# A nanobody against cob(I)yrinic acid a,c-diamide adenosyltransferase

The nanobody covered a largely helical surface of cob(I)yrinic acid a,c-diamide adenosyltransferase from Acidaminococcaceae. It lay along one helix and the loop that followed it, reaching a second helix on one side and neighbouring strands on the other.

Target sequence: MKGYGLLQVYTGTGKGKTTAALGVAFRAAGRGAKTLVIQYMKDDPGYGEFMAAKFLPGFELKQVGRDTFVNFQDPDPIDVQMLKDGWALAKGAISSQKYDLIILDEINVALAYELLDVKETVKFLKEHLGHTEVICTGRGAPAELMEIADLITDMENKKHYFFAGIKSRDGIDH

Starting nanobody: EVQLVESGGGLVQAGGSLRLSCVASGITLDDYAFAWYRQPPGNERDWVATIRGDNTKYADSVKGRFTVSRDNAKNTLYLQMNSLEPEDTATYYCWDVDNWIWGQGTLVTVSS

Folding the sequences together gives this model.
């Protein structure tokens, strides 16, 4: 895809980071782009984007994680191992130049808590994108990642129906 | 069915060399992307090198010491490993990026 190969970072405490990235993938699919989504810390085929992948040509989605909450202050070693496995897969996928767009969903929080090596990740992304666009999503994007990004969007939490007692809703929140 | 089989692992002294092979069946290597990964004992699997056509990429830890190549006639991917160090001890895997298929791995042990 002409002009692809930039780094985008979607961060902040508000809803919309993953949805915005998936929206870019949806739009790119209309141009025939090949997309890979790697969703970290997730193992739930009940997510709408997981189910939608079979209907979207050139769109692939891989979940790397467990269907459990990750404690970032004291993570289970298996969760750290899965994060590192997912980043290793991302490096192979990016360097292959097979994909026009790769979304690393929730990688920012893994970097923020240093469960992935920030310097190594930043160096790889700076050196190996080639023609592959990469979008990193998640809260707390580290300064080193944001410094090399070509686009940064910070989504602020202004108001959320969760605090009014409305639970996660099919197709909107998952 | 696509299958990848790694071989050529073994025990080698530090400073030595070893060549790994990955034989593909069920596909041809021609325009596909393949990668080598390694998993050190007690650690996670990590990226080593990628090849697509004539384009090669390497992890910083192996640049200048490792070379990935392919022989399309033999349907075989190679990893030439030179100037081996004990930290290169790992099970080495080949990965078919296009089909998301892994080989079974071959163990390389580098002794000091």
């Amino acid at each position: 895809m002409k002009g692809y190969g930039l780094l985008q970072v979607y961060t902040g405490t508000g809803k919309g980071k993953t949805t915005a990235a998936l929206g870019v993938a949806f739009r790119a699919a209309g141009r025939g782009a090949k997309t890979l989504v790697i969703q970290y810390m997730k193992d739930d085929p009940g997510y709408g984007e997981f189910m939608a992948a079979k209907f979207l040509p050139g769109f692939e989605l891989k979940q790397v994680g467990r269907d459990t909450f990750v404690n970032f202050q004291d993570p289970d070693p298996i969760d750290v191992q899965m994060l590192k496995d997912g980043w290793a897969l991302a490096k192979g996928a990016i360097s292959s130049q097979k994909y026009d767009l790769i979304i690393l969903d929730e990688i920012n929080v893994a970097l923020a808590y240093e469960l992935l090596d920030v310097k190594e990740t930043v160096k790889f992304l700076k050196e190996h994108l080639g023609h592959t666009e990469v979008i990193c999503t998640g809260r707390g994007a580290p300064a080193e990642l944001m410094e090399i990004a070509d686009l940064i969007t910070d989504m602020e939490n202004k108001k959320h129906y969760f605090f009014a007692g409305i639970k996660s809703r099919d197709g909107i929140d998952h | 069915e696509v299958q990848l089989v790694e071989s050529g692992g073994g025990l080698v002294q530090a400073g030595g060399s070893l060549r790994l092979s990955c034989v593909a069946s069920g596909i041809t290597l021609d325009d596909y992307a393949f990668a080598w990964y390694r998993q050190p004992p007690g650690n996670e699997r990590d990226w080593v090198a990628t090849i697509r056509g004539d384009n090669t990429k390497y992890a910083d830890s192996v640049k200048g010491r490792f070379t990935v190549s392919r022989d399309n006639a033999k349907n075989t991917l190679y990893l030439q490993m030179n100037s081996l160090e004990p930290e290169d001890t790992a099970t080495y895997y080949c990965w078919d990026v296009d089909n998301w298929i892994w080989g079974q791995g071959t163990l390389v042990t580098v002794s000091s």

Numbering runs sequentially along each chain, not by an antibody scheme. The central target helix carried Ala88, Leu89, Gly92, Ser95 and Ser96, and the loop carried Lys98 and Tyr99. The binder met this surface mainly with its framework, CDR2 and CDR3. All structures and binding changes here came from computer prediction, with nothing measured at the bench.

1. The first mutation, p.Val97Glu, replaced a binder CDR3 valine that rested against target Ser96. The variant came out far behind the start in the prediction. The glutamate lay against target Ala93 and Tyr99, while the binder lost hydrogen bonds from Thr50 to target Ser95 and from the Asp98 backbone to target Lys98. A longer, charged side chain probably fitted poorly here and unsettled its neighbours.

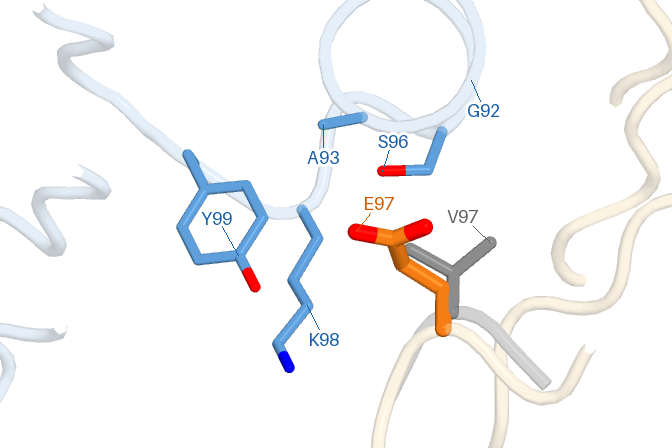
Binder p.Val97Glu, with the old side chain in gray, the new one in orange, and target Gly92, Ala93, Ser96, Lys98 and Tyr99 in blue. Here and below, any dashes link polar atoms that lie close in one sampled model; some don't hold up in repeat predictions, and the text doesn't count them.

2. In CDR2, binder Arg52 hydrogen-bonded to the backbone of target Ser96. With p.Arg52Ile, the design was predicted to bind much worse than the start. No reliable placement emerged, but isoleucine has no side-chain donor, so losing that bond was a plausible cause.

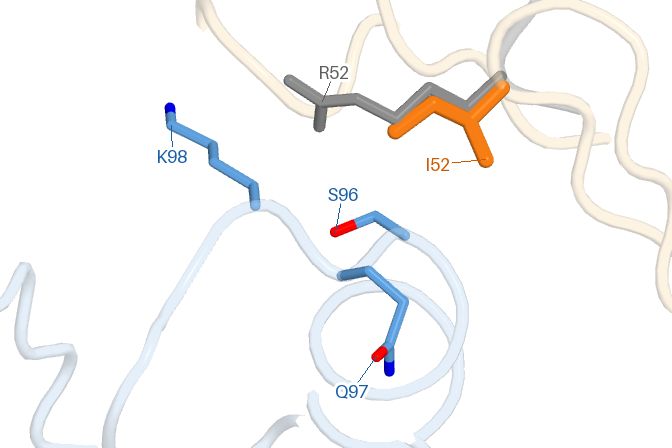
Binder p.Arg52Ile beside target Ser96, Gln97 and Lys98.

3. The mutation p.Lys57Leu changed a CDR2 lysine that leaned on target Ser95. It underperformed the start in silico. Leucine kept that contact and added target His128, and binder Arg52 reached target Lys98. These added contacts did not explain the loss, though the position may prefer a polar side chain.

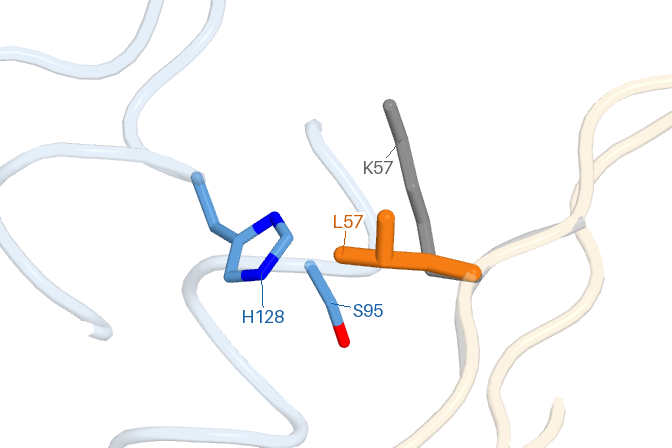
Binder p.Lys57Leu with target Ser95 and His128.

4. This step combined p.Val97Ile and p.Asp98Asn in CDR3. The valine had touched target Ser96, and the aspartate had lain against target Lys98, hydrogen-bonding to it through its own backbone. The pair came out far behind the start in the prediction and gave no dependable complex. Extra bulk or the lost negative charge could have been responsible, but the two could not be separated.

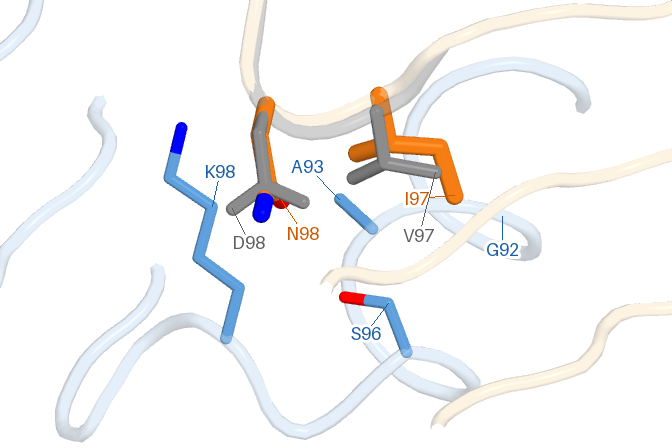
Binder p.Val97Ile and p.Asp98Asn laid onto the earlier pose, with target Gly92, Ala93, Ser96 and Lys98.

5. Next, p.Arg52Asp reversed the charge of the binder residue bonded to the target Ser96 backbone. Predicted binding was much worse than for the start. Aspartate formed a salt bridge with target Lys98, but the Ser96 bond went, as did the backbone bond from binder Asp98 to that lysine. The new ion pair apparently could not substitute for a donor at the helix end.

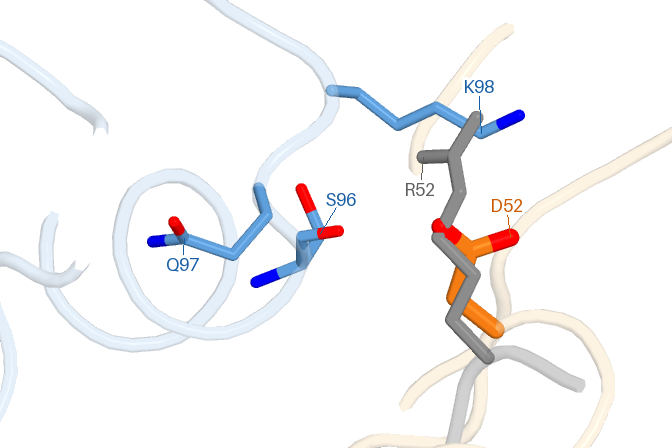
Binder p.Arg52Asp near target Ser96, Gln97 and Lys98.

6. Binder Thr50, in CDR2, hydrogen-bonded to target Ser95 and sat against both it and Ser96. The p.Thr50Gln variant underperformed the start by a wide margin in silico. Its position on the target was uncertain, but glutamine was probably too long for a site so close to the helix.

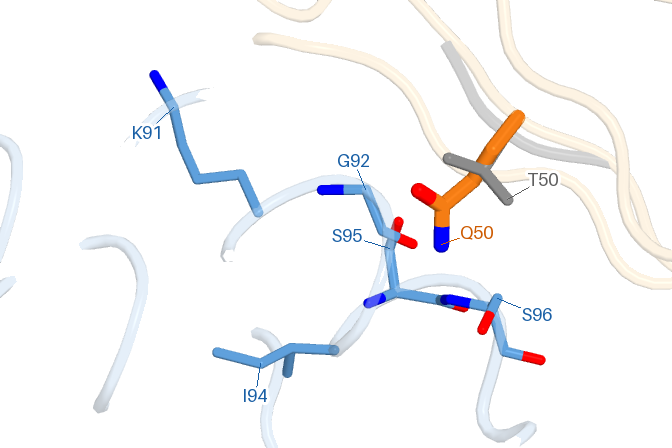
Binder p.Thr50Gln laid onto the earlier pose, with target Lys91, Gly92, Ile94, Ser95 and Ser96.

7. With p.Val97Thr, a hydroxyl replaced one methyl of the binder valine that touched target Ser96. The design was predicted to bind worse than the start. Threonine only grazed target Lys98 and Tyr99, and binder Trp95 lost its contact with target Gly92. Hydrogen bonds from binder Asp98 and Trp100 also disappeared. Since the shape hardly changed, valine's nonpolar character seemed to help seat CDR3.

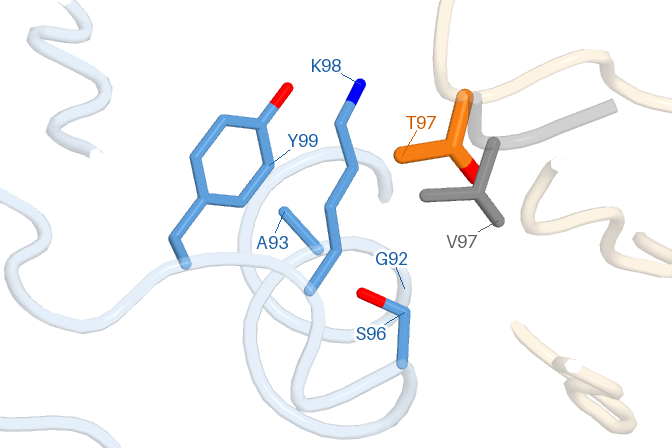
Binder p.Val97Thr among target Gly92, Ala93, Ser96, Lys98 and Tyr99.

8. The mutation p.Thr50Phe put an aromatic ring in place of the binder threonine that met target Ser95 and Ser96. In the prediction it fell far behind the start, with no trustworthy binding mode. Phenylalanine could not supply the hydroxyl's hydrogen bond and, like glutamine, probably needed more room than was available.

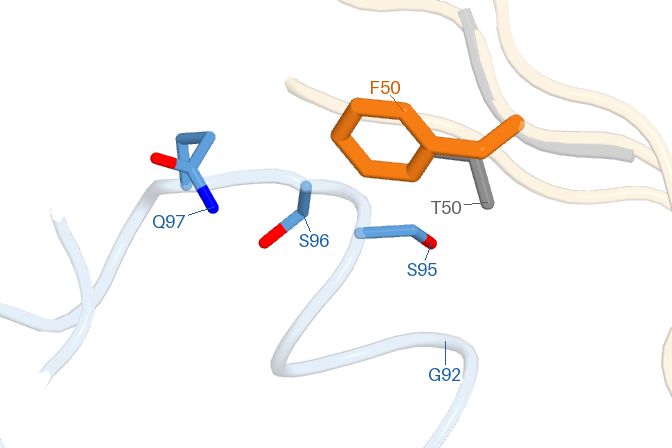
Binder p.Thr50Phe laid onto the earlier pose, with target Gly92, Ser95, Ser96 and Gln97.

9. The CDR3 valine against target Ser96 was changed again by p.Val97Pro. This variant greatly underperformed the start in silico and could not be placed with confidence. Proline is nonpolar, but it restricts the backbone and removes an amide hydrogen, which may have distorted the loop.

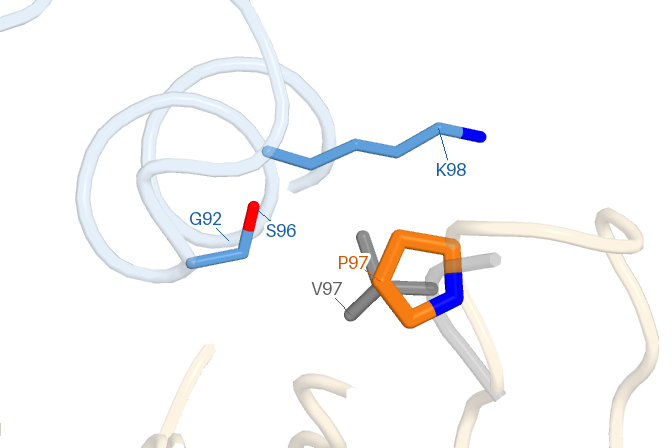
Binder p.Val97Pro with target Gly92, Ser96 and Lys98.

10. In p.Arg52Asn, a short, neutral amide replaced the binder arginine bonded to the target Ser96 backbone. The variant came out ahead of the start in the prediction and became the best design so far. Asparagine kept the bond, and binder Ala33 now touched target Lys98, although binder Asp98 lost its backbone bond to that lysine. Helix ends expose carbonyls, and a compact donor probably served this one without bringing positive charge near the lysine.

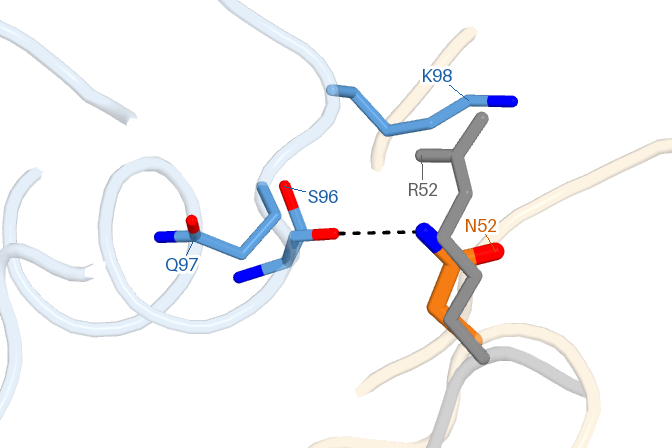
Binder p.Arg52Asn beside target Ser96, Gln97 and Lys98.

11. With Asn52 carried forward, p.Lys57Ser shortened the binder lysine that lay against target Ser95. The result was about level with the best design so far in the prediction, and the mutation was not kept. Serine hydrogen-bonded to target His128, while binder Ala33 lost contact with target Lys98, so gain and loss may have cancelled.

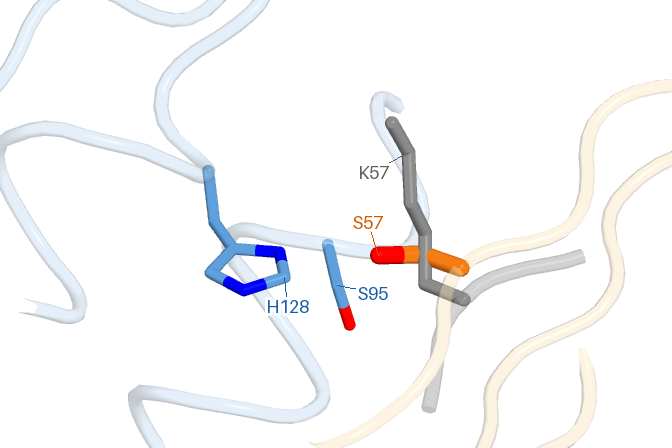
Binder p.Lys57Ser with target Ser95 and His128.

12. The mutation p.Asn52Lys exchanged the binder amide bonded to the target Ser96 backbone for a flexible amine. It was predicted to bind much worse than the best design so far. Lysine merely brushed target Ser96, Gln97 and Lys98, and binder Ala33 slipped from target Lys98 back to Ser96. Although lysine can donate hydrogen bonds, it made none here, suggesting that the donor's geometry mattered.

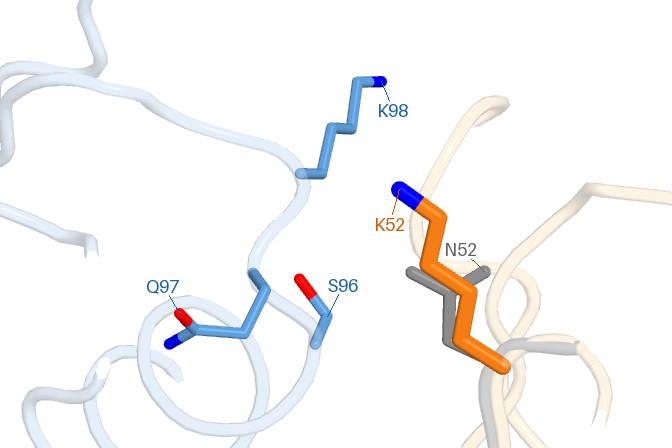
Binder p.Asn52Lys near target Ser96, Gln97 and Lys98.

13. This step paired p.Ala33Tyr in CDR1 with p.Asp98Phe in CDR3. Both original residues touched target Lys98, and the aspartate formed a salt bridge with it. The variant heavily underperformed the best design so far in silico, leaving no credible pose. Crowding by either ring or removal of the salt bridge could have contributed, and neither mutation could be singled out.

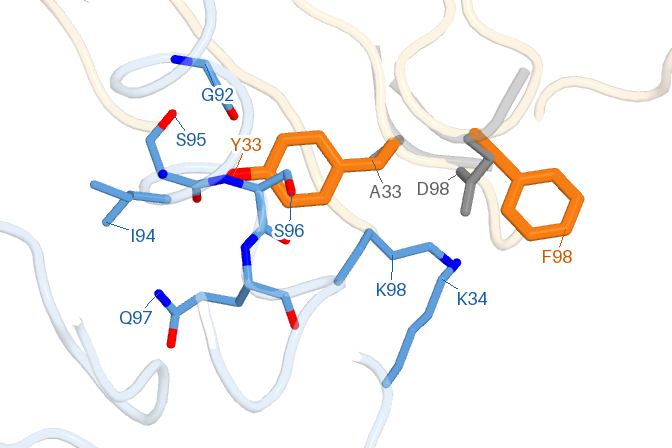
Binder p.Ala33Tyr and p.Asp98Phe laid onto the earlier pose, with target residues including Lys34, Ser95, Ser96 and Lys98.

14. Two mutations came together, p.Tyr32Asn in CDR1 and p.Lys57Ser in CDR2. The tyrosine had only skimmed target Lys98, and the lysine had rested on target Ser95. The pair outperformed the best design so far in silico, and both were carried forward. Binder Asn32 remained marginal to target Lys98, as was binder Ser57 to target Ser95 and His128. Serine alone had changed little in step 11, which pointed to Asn32 or the combination, but the contacts offered no explanation.

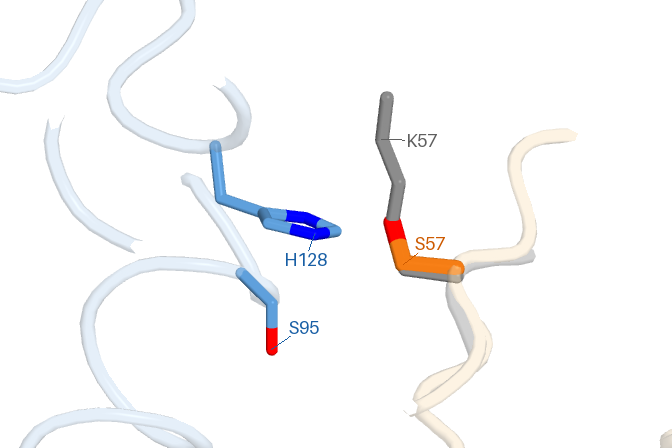
Binder p.Lys57Ser beside target Ser95 and His128.

15. In CDR1, p.Leu29Phe enlarged a binder residue that had no consistent contact with the target. The variant was predicted to bind better than the best design so far and took its place. Phenylalanine made no lasting contact either, so any effect was presumably indirect. This position often faces into the nanobody, where a ring might have steadied the loop.

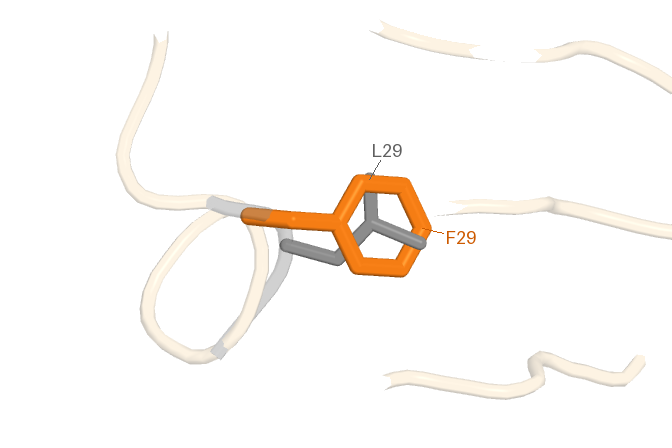
Binder p.Leu29Phe, with no target residue close enough to be drawn.

16. On the design now carrying Phe29, p.Ala33Asp added a carboxylate to the binder alanine that touched target Lys98. It came out far behind in the prediction. A salt bridge to that lysine formed, but the nanobody shifted. Binder Tyr37 lost its hydrogen bonds to the backbone of target Ala88 and Gly92, binder Asp31 lost its backbone bond to target Lys98, and binder Asp98 approached the like-charged target Glu60. Accommodating the aspartate seemingly cost more than the ion pair returned.

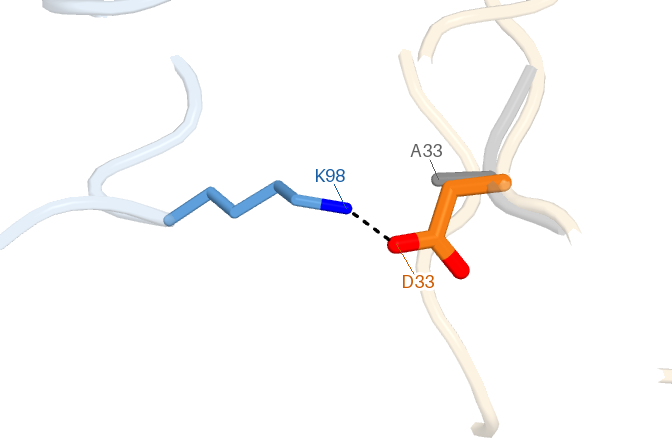
Binder p.Ala33Asp with target Lys98, the old binder laid onto the new pose.

17. Binder Asn32, at the fringe of target Lys98, was changed by p.Asn32His. Predicted binding was essentially unchanged from the best design so far, and asparagine stayed. Histidine's contact with the lysine was just as slight, consistent with a position that contributed little directly.

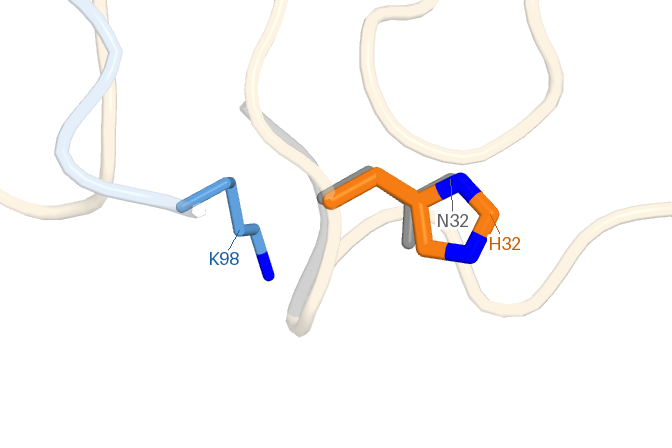
Binder p.Asn32His near target Lys98.

18. The mutation p.Ala33Gln put a longer, neutral side chain where the binder alanine met target Lys98. It underperformed the best design so far by a large margin in silico, and no reliable complex emerged. Taken with the aspartate result, this suggested that the site had little room, whatever the charge.

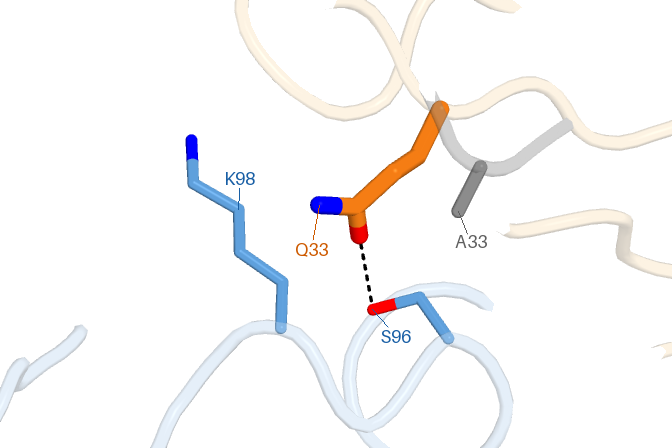
Binder p.Ala33Gln with target Ser96 and Lys98.

The best design overall was the one from step 15, carrying p.Leu29Phe, p.Tyr32Asn, p.Arg52Asn and p.Lys57Ser. It was predicted to bind far better than the start, and its interface was modelled with confidence.

Final nanobody: EVQLVESGGGLVQAGGSLRLSCVASGITFDDNAFAWYRQPPGNERDWVATINGDNTSYADSVKGRFTVSRDNAKNTLYLQMNSLEPEDTATYYCWDVDNWIWGQGTLVTVSS

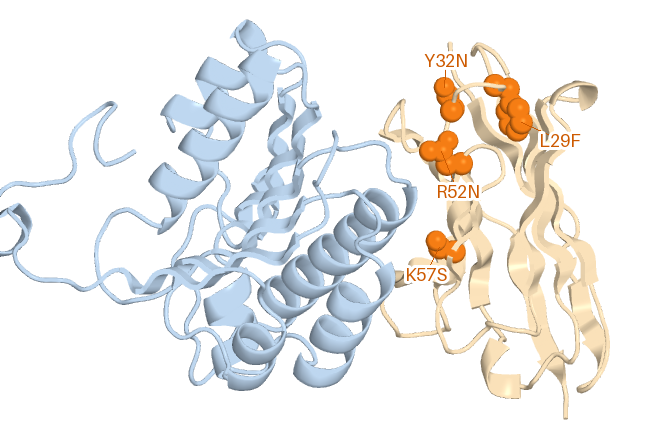
The whole final complex, with the target in pale blue, the binder in pale orange and the side chains that differ from the start as orange spheres.

The predictions favored a binder that laid aromatic side chains along the central target helix. Binder Tyr37 bonded to the backbone of target Ala88 and Gly92, binder Trp95, Trp100 and Trp102 gathered around target Leu89, and binder Trp47 spanned target Lys91, Ser95, Phe124 and His128. Binder Asp46 and Asp60 paired with target Lys91 and Lys123, respectively. None of these positions was mutated, so their importance rested on modelled contacts alone.

Around target Ser95, Ser96 and Lys98, the predictions favored compact binder residues: alanine at 33, threonine at 50, nonpolar valine at 97, and asparagine at 52 as a donor to the helix end. Binder Asp98 supplied a salt bridge, though it was never changed alone. Farther out, the preferred binder had phenylalanine at 29, asparagine or histidine at 32, and a polar residue rather than leucine at 57. The changes to avoid, by these predictions, were added bulk at 33 or 50, polarity or proline at 97, and a new salt bridge to target Lys98 gained at the expense of hydrogen bonds to the helix backbone.